# Mutating a minibinder against a Chloroflexota histidine kinase

Target, a histidine kinase from Chloroflexota (possibly a single domain): MIANSPDSQPVNLKRKAVHAKDATILIVEDNPSNFVLMARMLAYMGVQRCEWKTSGWQVVEFADTLPQVYLILMDIRLPYEDGYAALKKLRDHPRLTDTMVVAVTAEASSEQMAKARAAGFDGFIGKPLDPDKFPDQISRLLRGEEVWELGTR

Starting binder, 70 residues: NEKIRILRSELRAAVRELSGEDYREMAALTEEVVEEFRAAGDDEEENERVQQRLMQLIKEANDLIVAERQ

The two are predicted to dock like this:
Amino acid sequence: MIANSPDSQPVNLKRKAVHAKDATILIVEDNPSNFVLMARMLAYMGVQRCEWKTSGWQVVEFADTLPQVYLILMDIRLPYEDGYAALKKLRDHPRLTDTMVVAVTAEASSEQMAKARAAGFDGFIGKPLDPDKFPDQISRLLRGEEVWELGTR
Amino acid sequence: NEKIRILRSELRAAVRELSGEDYREMAALTEEVVEEFRAAGDDEEENERVQQRLMQLIKEANDLIVAERQ
């Protein structure tokens, strides 16, 4: 049993923890400004392997070409194949079924969050991304914790 | 191509934060990719390659910025 941090409980660990320098993170986002923001913040956290897709098209096939992908940050409103369909394929894939998949979306409501949880996402982060919160959100995900946050404006 | 225009602008901004050899190397790579974009015209496959290369260069520039500030 690993000793617990008093400030991090209760924790529902879905995946093993990984150090940022060892994590492969895939971002599925078609807006370049959102990608640039995420990539800059991940670099400051020490993430060394960050990959990007601009659509849900063939996300599973692309992820399968990479070293074991730990985390996928996926906009669920993408052209061609929405994030729910992509998630289903990921969960059916023998190498990717345990990859953490987090929905990142501008349509962040309690209803959309409940839908994402029921579909099997491991987290939900509302847009716009908050640079004051995003590093902590990623740190929790890298520890194997789920993150479910609507964001507020 | 609006996405490539945005990425090119962001790459140039990141490169200007670099100094010394890092700046010179990344600036040269940036100009190479600008020429690749001009040469691509309306070829969608080539434009996707340019987009991916810009994203990779932005990631490299960000990593160098972080390293210089340590």

The site comprised a helical face of the target (P32, S33, F35, V36, A39, R40, A43, Y44), a strand (C50, E51, W52) and nearby loops. The binder met it with helices 1 and 3. All structures and all gains, losses and ties here were computed, not measured.

Mutations always refer to the binder. Each variant was built on and compared with the reference, the best design up to that point.

## 1. M55Y+I58W

In helix 3, M55 lay against target F35 and W52, while I58 grazed target V36. The predicted verdict was an impaired binder. No reliable pose emerged, perhaps because the larger rings crowded the interface.

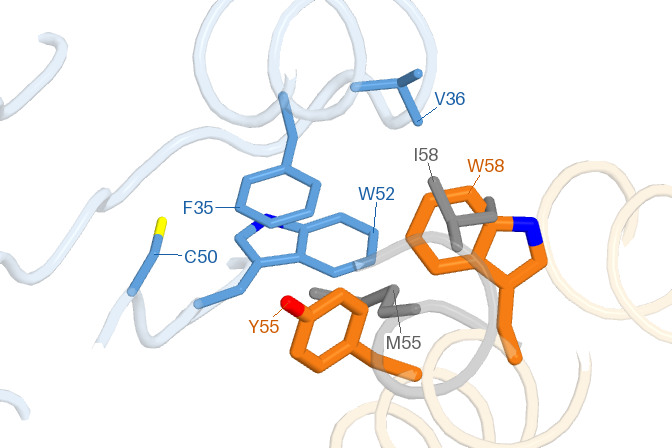
M55Y+I58W near target F35, V36 and W52, with old side chains gray, new ones orange and target residues blue. In every panel, a dashed line is a polar contact in that particular model; some don't hold up in repeat predictions, and the text doesn't count them.

## 2. A14Q+Q52D+M55K

A14 had no steady contact, Q52 brushed target W52, and M55 touched target F35 and W52. Per the model, this combination probably impaired recognition. The binder could not be placed confidently; lysine's charge may have suited the aromatic patch poorly.

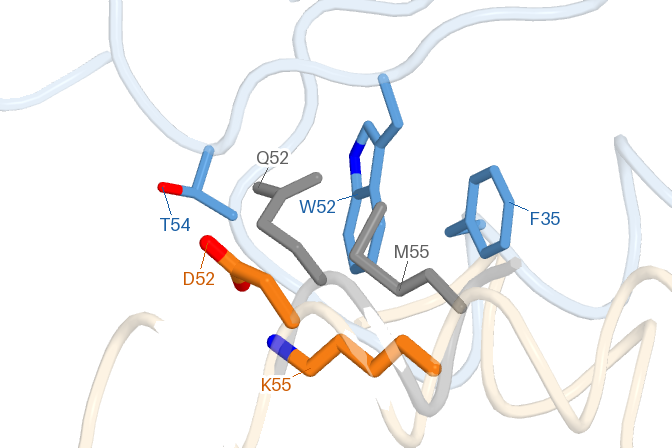
M55K and Q52D, overlaid on the reference pose, near target F35, W52 and T54.

## 3. E10T

E10, in helix 1, rested on target V36. The computed call was worse, and the pose became uncertain. Threonine is short and β-branched, which may have cost reach or helix stability.

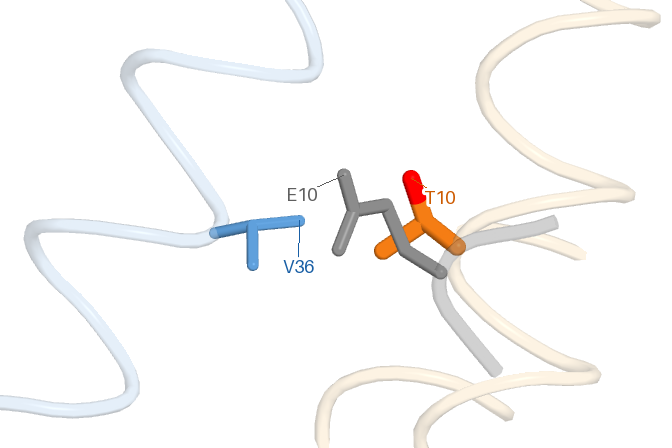
E10T beside target V36.

## 4. L7Y+N62P

L7 touched target P32 and W52, and N62 lay against target R40. The variant showed reduced predicted binding, with no dependable pose. Proline probably disrupted helix 3, although tyrosine could also have contributed.

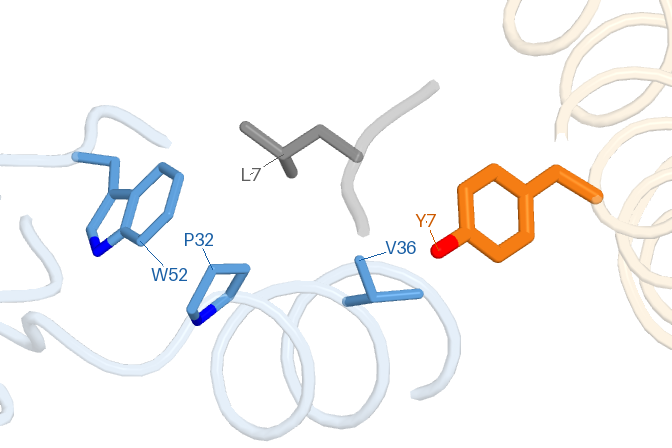
L7Y, overlaid on the reference pose, near target P32, V36 and W52.

## 5. E10I

Isoleucine replaced the glutamate lying on target V36. Modelled binding was down against the reference, and no clear pose formed. As with threonine, β-branching may have been unwelcome; greater hydrophobicity did not suffice.

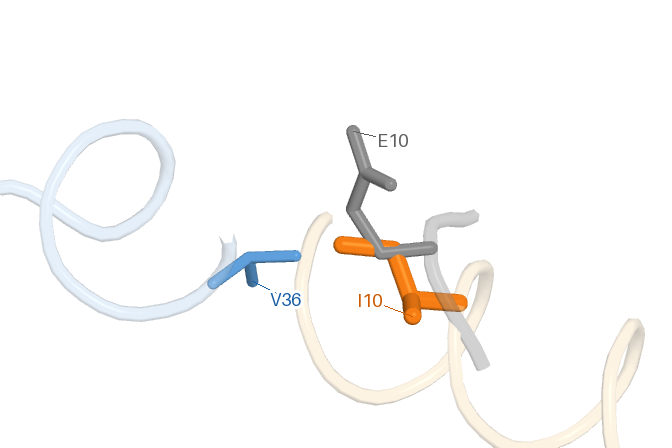
E10I beside target V36.

## 6. E10H+N62F+D63L

E10 touched target V36, N62 touched target R40, and D63 skimmed target A43 and V47. The predicted verdict was a greatly improved binder, which became the reference.

H10 stayed on target V36, F62 spread across target V36, A39 and R40, and L63 settled on target A43. Binder K59 moved its hydrogen bond from the backbone of target Q48 to that of C50. Covering the largely nonpolar helix face plausibly helped, though no mutation could be credited alone.

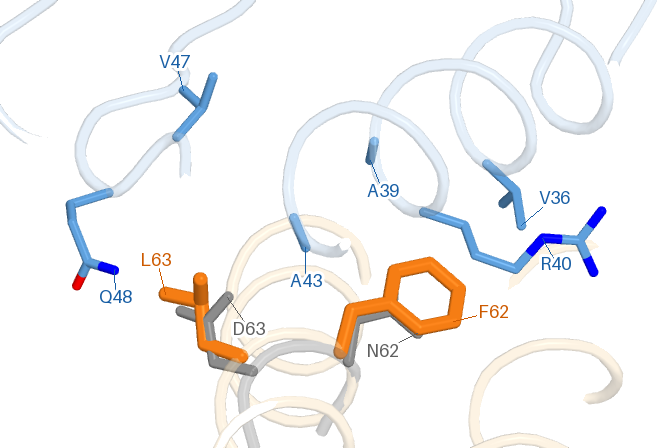
N62F and D63L among target V36, A39, R40 and A43.

## 7. M55A

M55 now contacted target F35, W52 and T54. Per the model, alanine probably enhanced recognition, and it was carried forward.

A55 kept target F35 and W52. Binder Q51 gained contact with target W52, and binder Q52 hydrogen-bonded to that tryptophan's backbone. The smaller side chain seemingly let helix 3 sit closer to the strand.

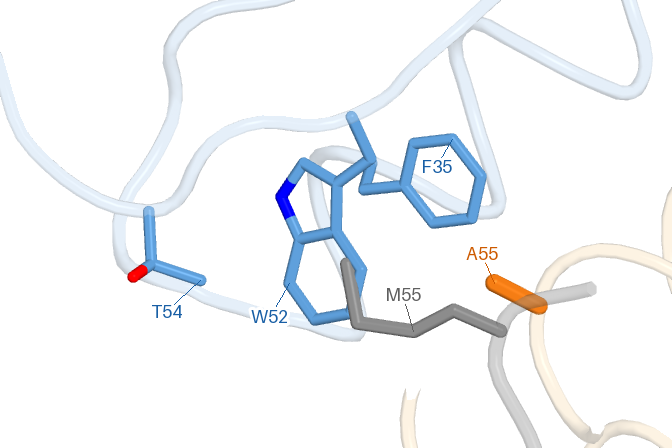
M55A near target F35, W52 and T54.

## 8. L7F

L7 sat against target P32 and W52. The computed call was worse. F7 kept both and added target F35 and V36, while binder Q52 came to rest on target W52. These extra contacts did not explain the decline.

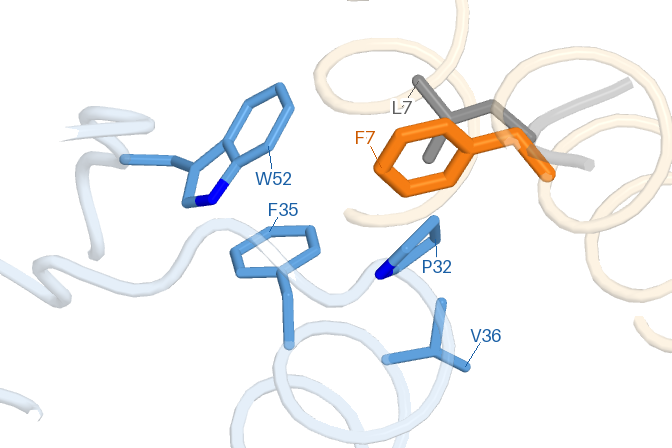
L7F among target P32, F35, V36 and W52.

## 9. A55Y+Q56I+F62E

A55 touched target F35 and W52, Q56 grazed target E51, and F62 covered target V36, A39 and R40. The variant showed sharply reduced predicted binding.

The pose changed. Y55 hydrogen-bonded to the backbone of target D30, and I56 had no steady partner. E62 formed a salt bridge with target K53 and hydrogen bonds with target T54. These polar contacts apparently could not replace the original nonpolar fit.

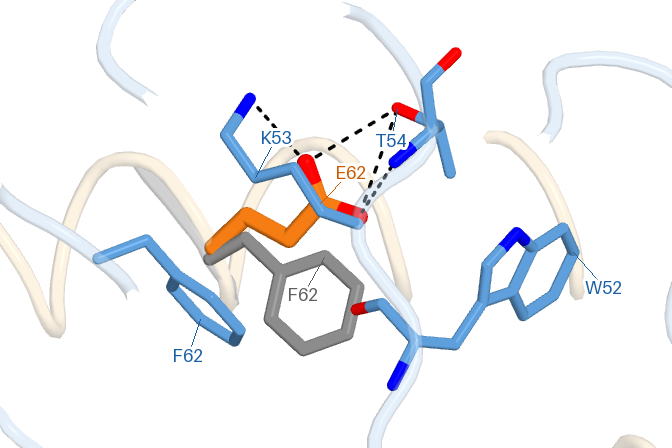
F62E, with the reference binder overlaid on the new pose, near target W52, K53, T54 and F62.

## 10. H10I+F62Y+I65W

In the reference, H10 hydrogen-bonded to target S33 and touched target V36. F62 covered the target helix, and I65 brushed target Y44. Modelled binding was far down, with no trustworthy pose. Isoleucine could not make histidine's hydrogen bond, but the larger aromatics may also have interfered.

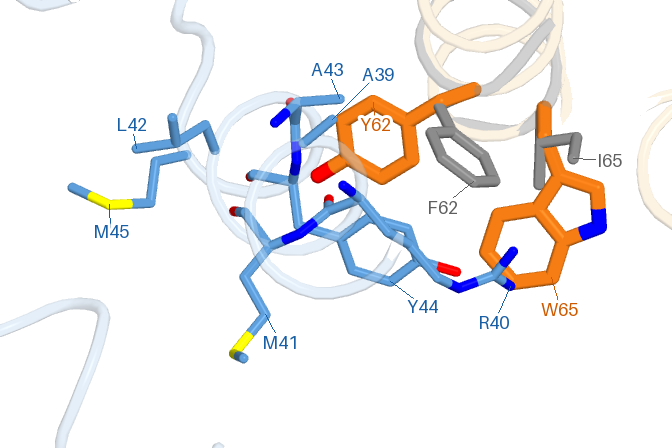
F62Y and I65W, overlaid on the reference pose, near target A39, R40, A43 and Y44.

## 11. L7K

Lysine replaced the leucine against target P32 and W52. The predicted verdict was a severely impaired binder, lacking a settled pose. Burying a charge between these rings was probably costly.

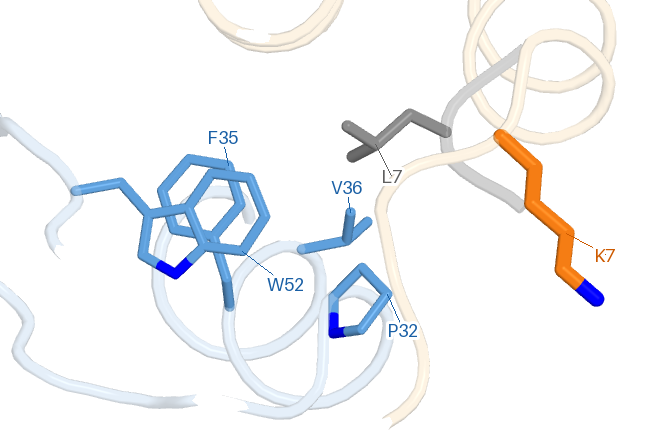
L7K, overlaid on the reference pose, near target P32, F35 and W52.

## 12. Q56M+I58Y+L63Q

Q56 skimmed target E51, I58 rested on target V36, and L63 touched target A43 and Q48. Per the model, recognition probably suffered badly. The placement was unreliable, possibly through crowding at 58 or lost hydrophobicity at 63.

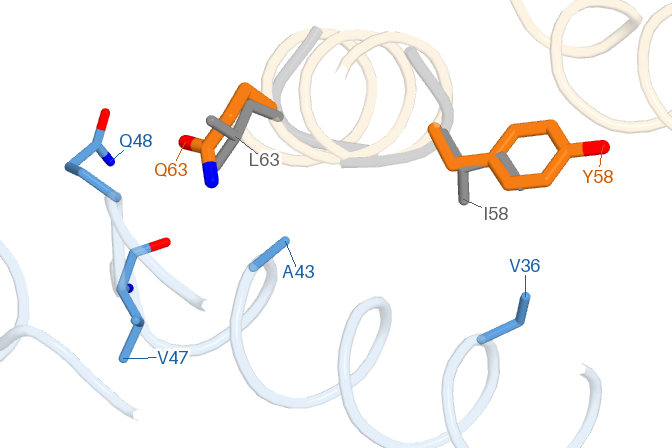
L63Q and I58Y, overlaid on the reference pose, near target V36, A43 and Q48.

## 13. L63F

L63 lay against target A43 and Q48. The computed call was no real difference, so leucine stayed. F63 kept only target Q48, and binder Q52 lost its hydrogen bond to target W52. Position 63 appeared to tolerate either nonpolar shape.

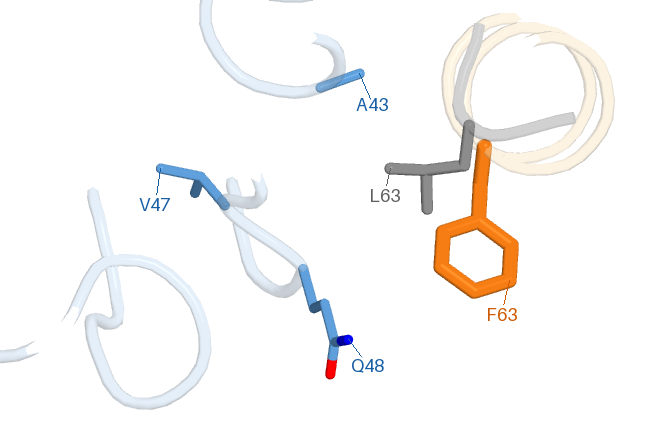
L63F near target A43, V47 and Q48.

## 14. I6T+N47L+A55M

I6 touched target P32, N47 had no steady partner, and A55 met target F35 and W52. The variant showed much weaker predicted binding.

The mutated positions kept their partners, and L47 found none. However, binder Q51 and Q52 lost their links to target W52, and binder K59 stopped nestling against target C50. This largely reversed the M55A changes, suggesting that methionine held helix 3 off the strand, though the other mutations may have contributed.

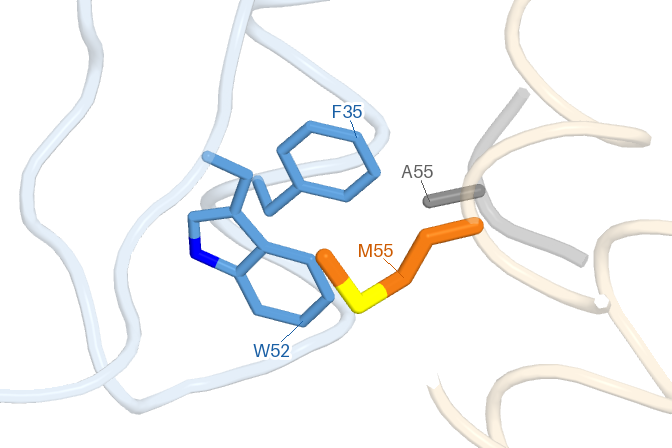
A55M beside target F35 and W52.

## 15. Q56Y+K59H+F62E

Q56 grazed target E51, and F62 covered the target helix. K59 touched target F35 and C50, hydrogen-bonded to the C50 backbone and formed a salt bridge with target E51. Modelled binding fell steeply against the reference, leaving no credible pose. Glutamate over the nonpolar face was again a suspect, as was histidine's shorter reach.

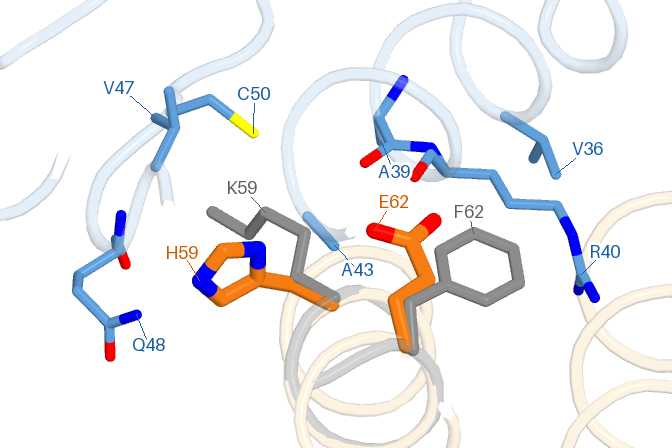
F62E and K59H, overlaid on the reference pose, near target V36, A39, R40 and C50.

## 16. Y23R+Q56E

Y23, in helix 2, had no steady target contact, and Q56 only brushed target E51. The predicted verdict was an improved binder, and both mutations were kept.

R23 made no steady contact either, E56 sat near the like-charged target E51, and binder Q52 lost its hydrogen bond to target W52. The contacts offered no explanation for the gain.

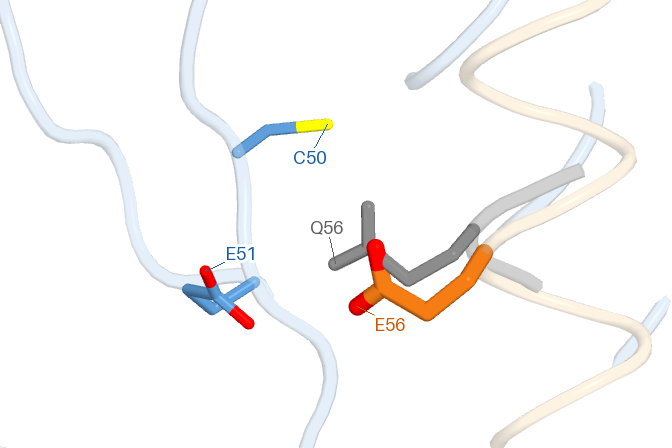
Q56E near target C50 and E51.

## 17. H10E+A55M+F62I

H10 engaged target S33 and V36, A55 met target F35 and W52, and F62 spanned target V36, A39 and R40. Per the model, recognition was probably much impaired.

E10 preserved histidine's contacts, but M55 lost target F35 and I62 lost target V36. Binder Q51 and K59 no longer lay against target W52 and C50, respectively. Poorer packing along helix 3 was the likely cause.

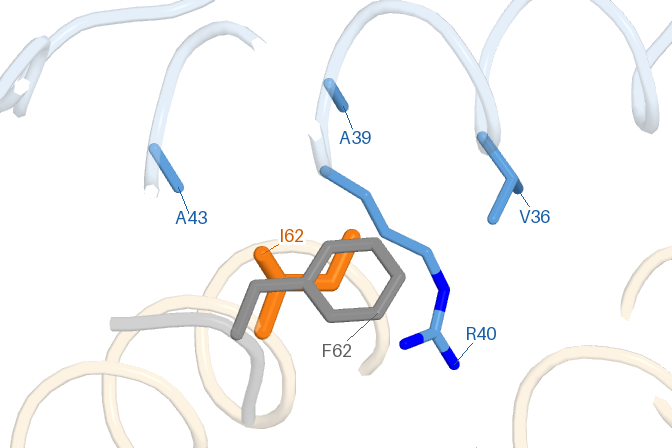
F62I near target V36, A39, R40 and A43.

## 18. K59F+R69N

K59 engaged target F35, C50 and E51, while R69 hydrogen-bonded to target Y44. The computed call was about even, and the reference stood.

F59 lay against target A39, A43 and V47 through C50. N69 had no steady contact, and binder Q52 regained its hydrogen bond to target W52. Broader packing may have offset the lost polar interactions.

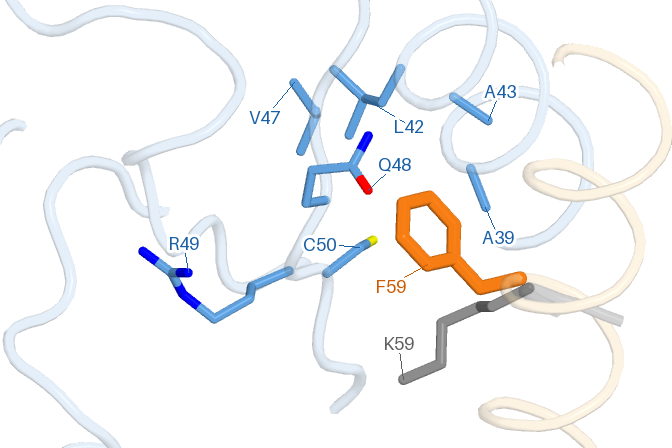
K59F among target A39, A43, V47, Q48, R49 and C50.

## What this target favors

Variant 16 was the best overall, with a confidently modelled interface and far better predicted binding than the start. It carried E10H+Y23R+M55A+Q56E+N62F+D63L.

Final binder: NEKIRILRSHLRAAVRELSGEDRREMAALTEEVVEEFRAAGDDEEENERVQQRLAELIKEAFLLIVAERQ

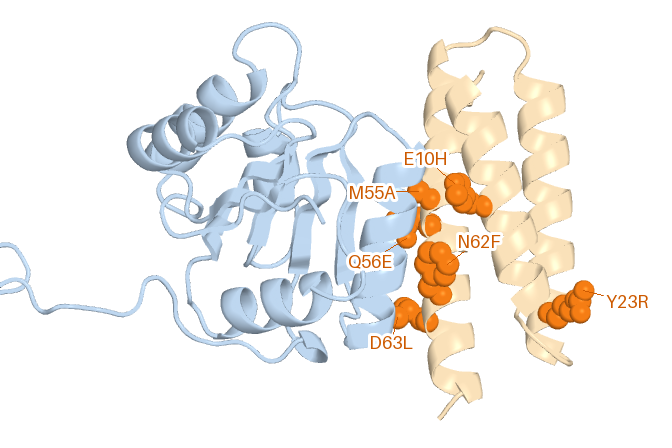
The final complex, with the target pale blue, the binder pale orange and side chains changed from the start as orange spheres.

The predictions favored nonpolar cover on the target helix: F62 over target V36, A39 and R40, with leucine or phenylalanine at binder position 63. Against target F35 and W52, they favored a small residue at binder 55 and leucine at binder 7, where phenylalanine and lysine each did worse.

Polar contacts framed this core. Binder H10 hydrogen-bonded to target S33, and binder E17 paired with target R40, although E17 was never varied. Binder K59 reached target C50 and E51, and binder R69 reached target Y44, but those two could be replaced together at little predicted cost.

The predictions disfavored β-branched residues at binder 10 and charge at binder 7. Variants with bulk at 55, large aromatics at 58 or a replacement for F62 also fared worse, though always alongside other mutations. Additional contacts alone did not guarantee better predicted binding.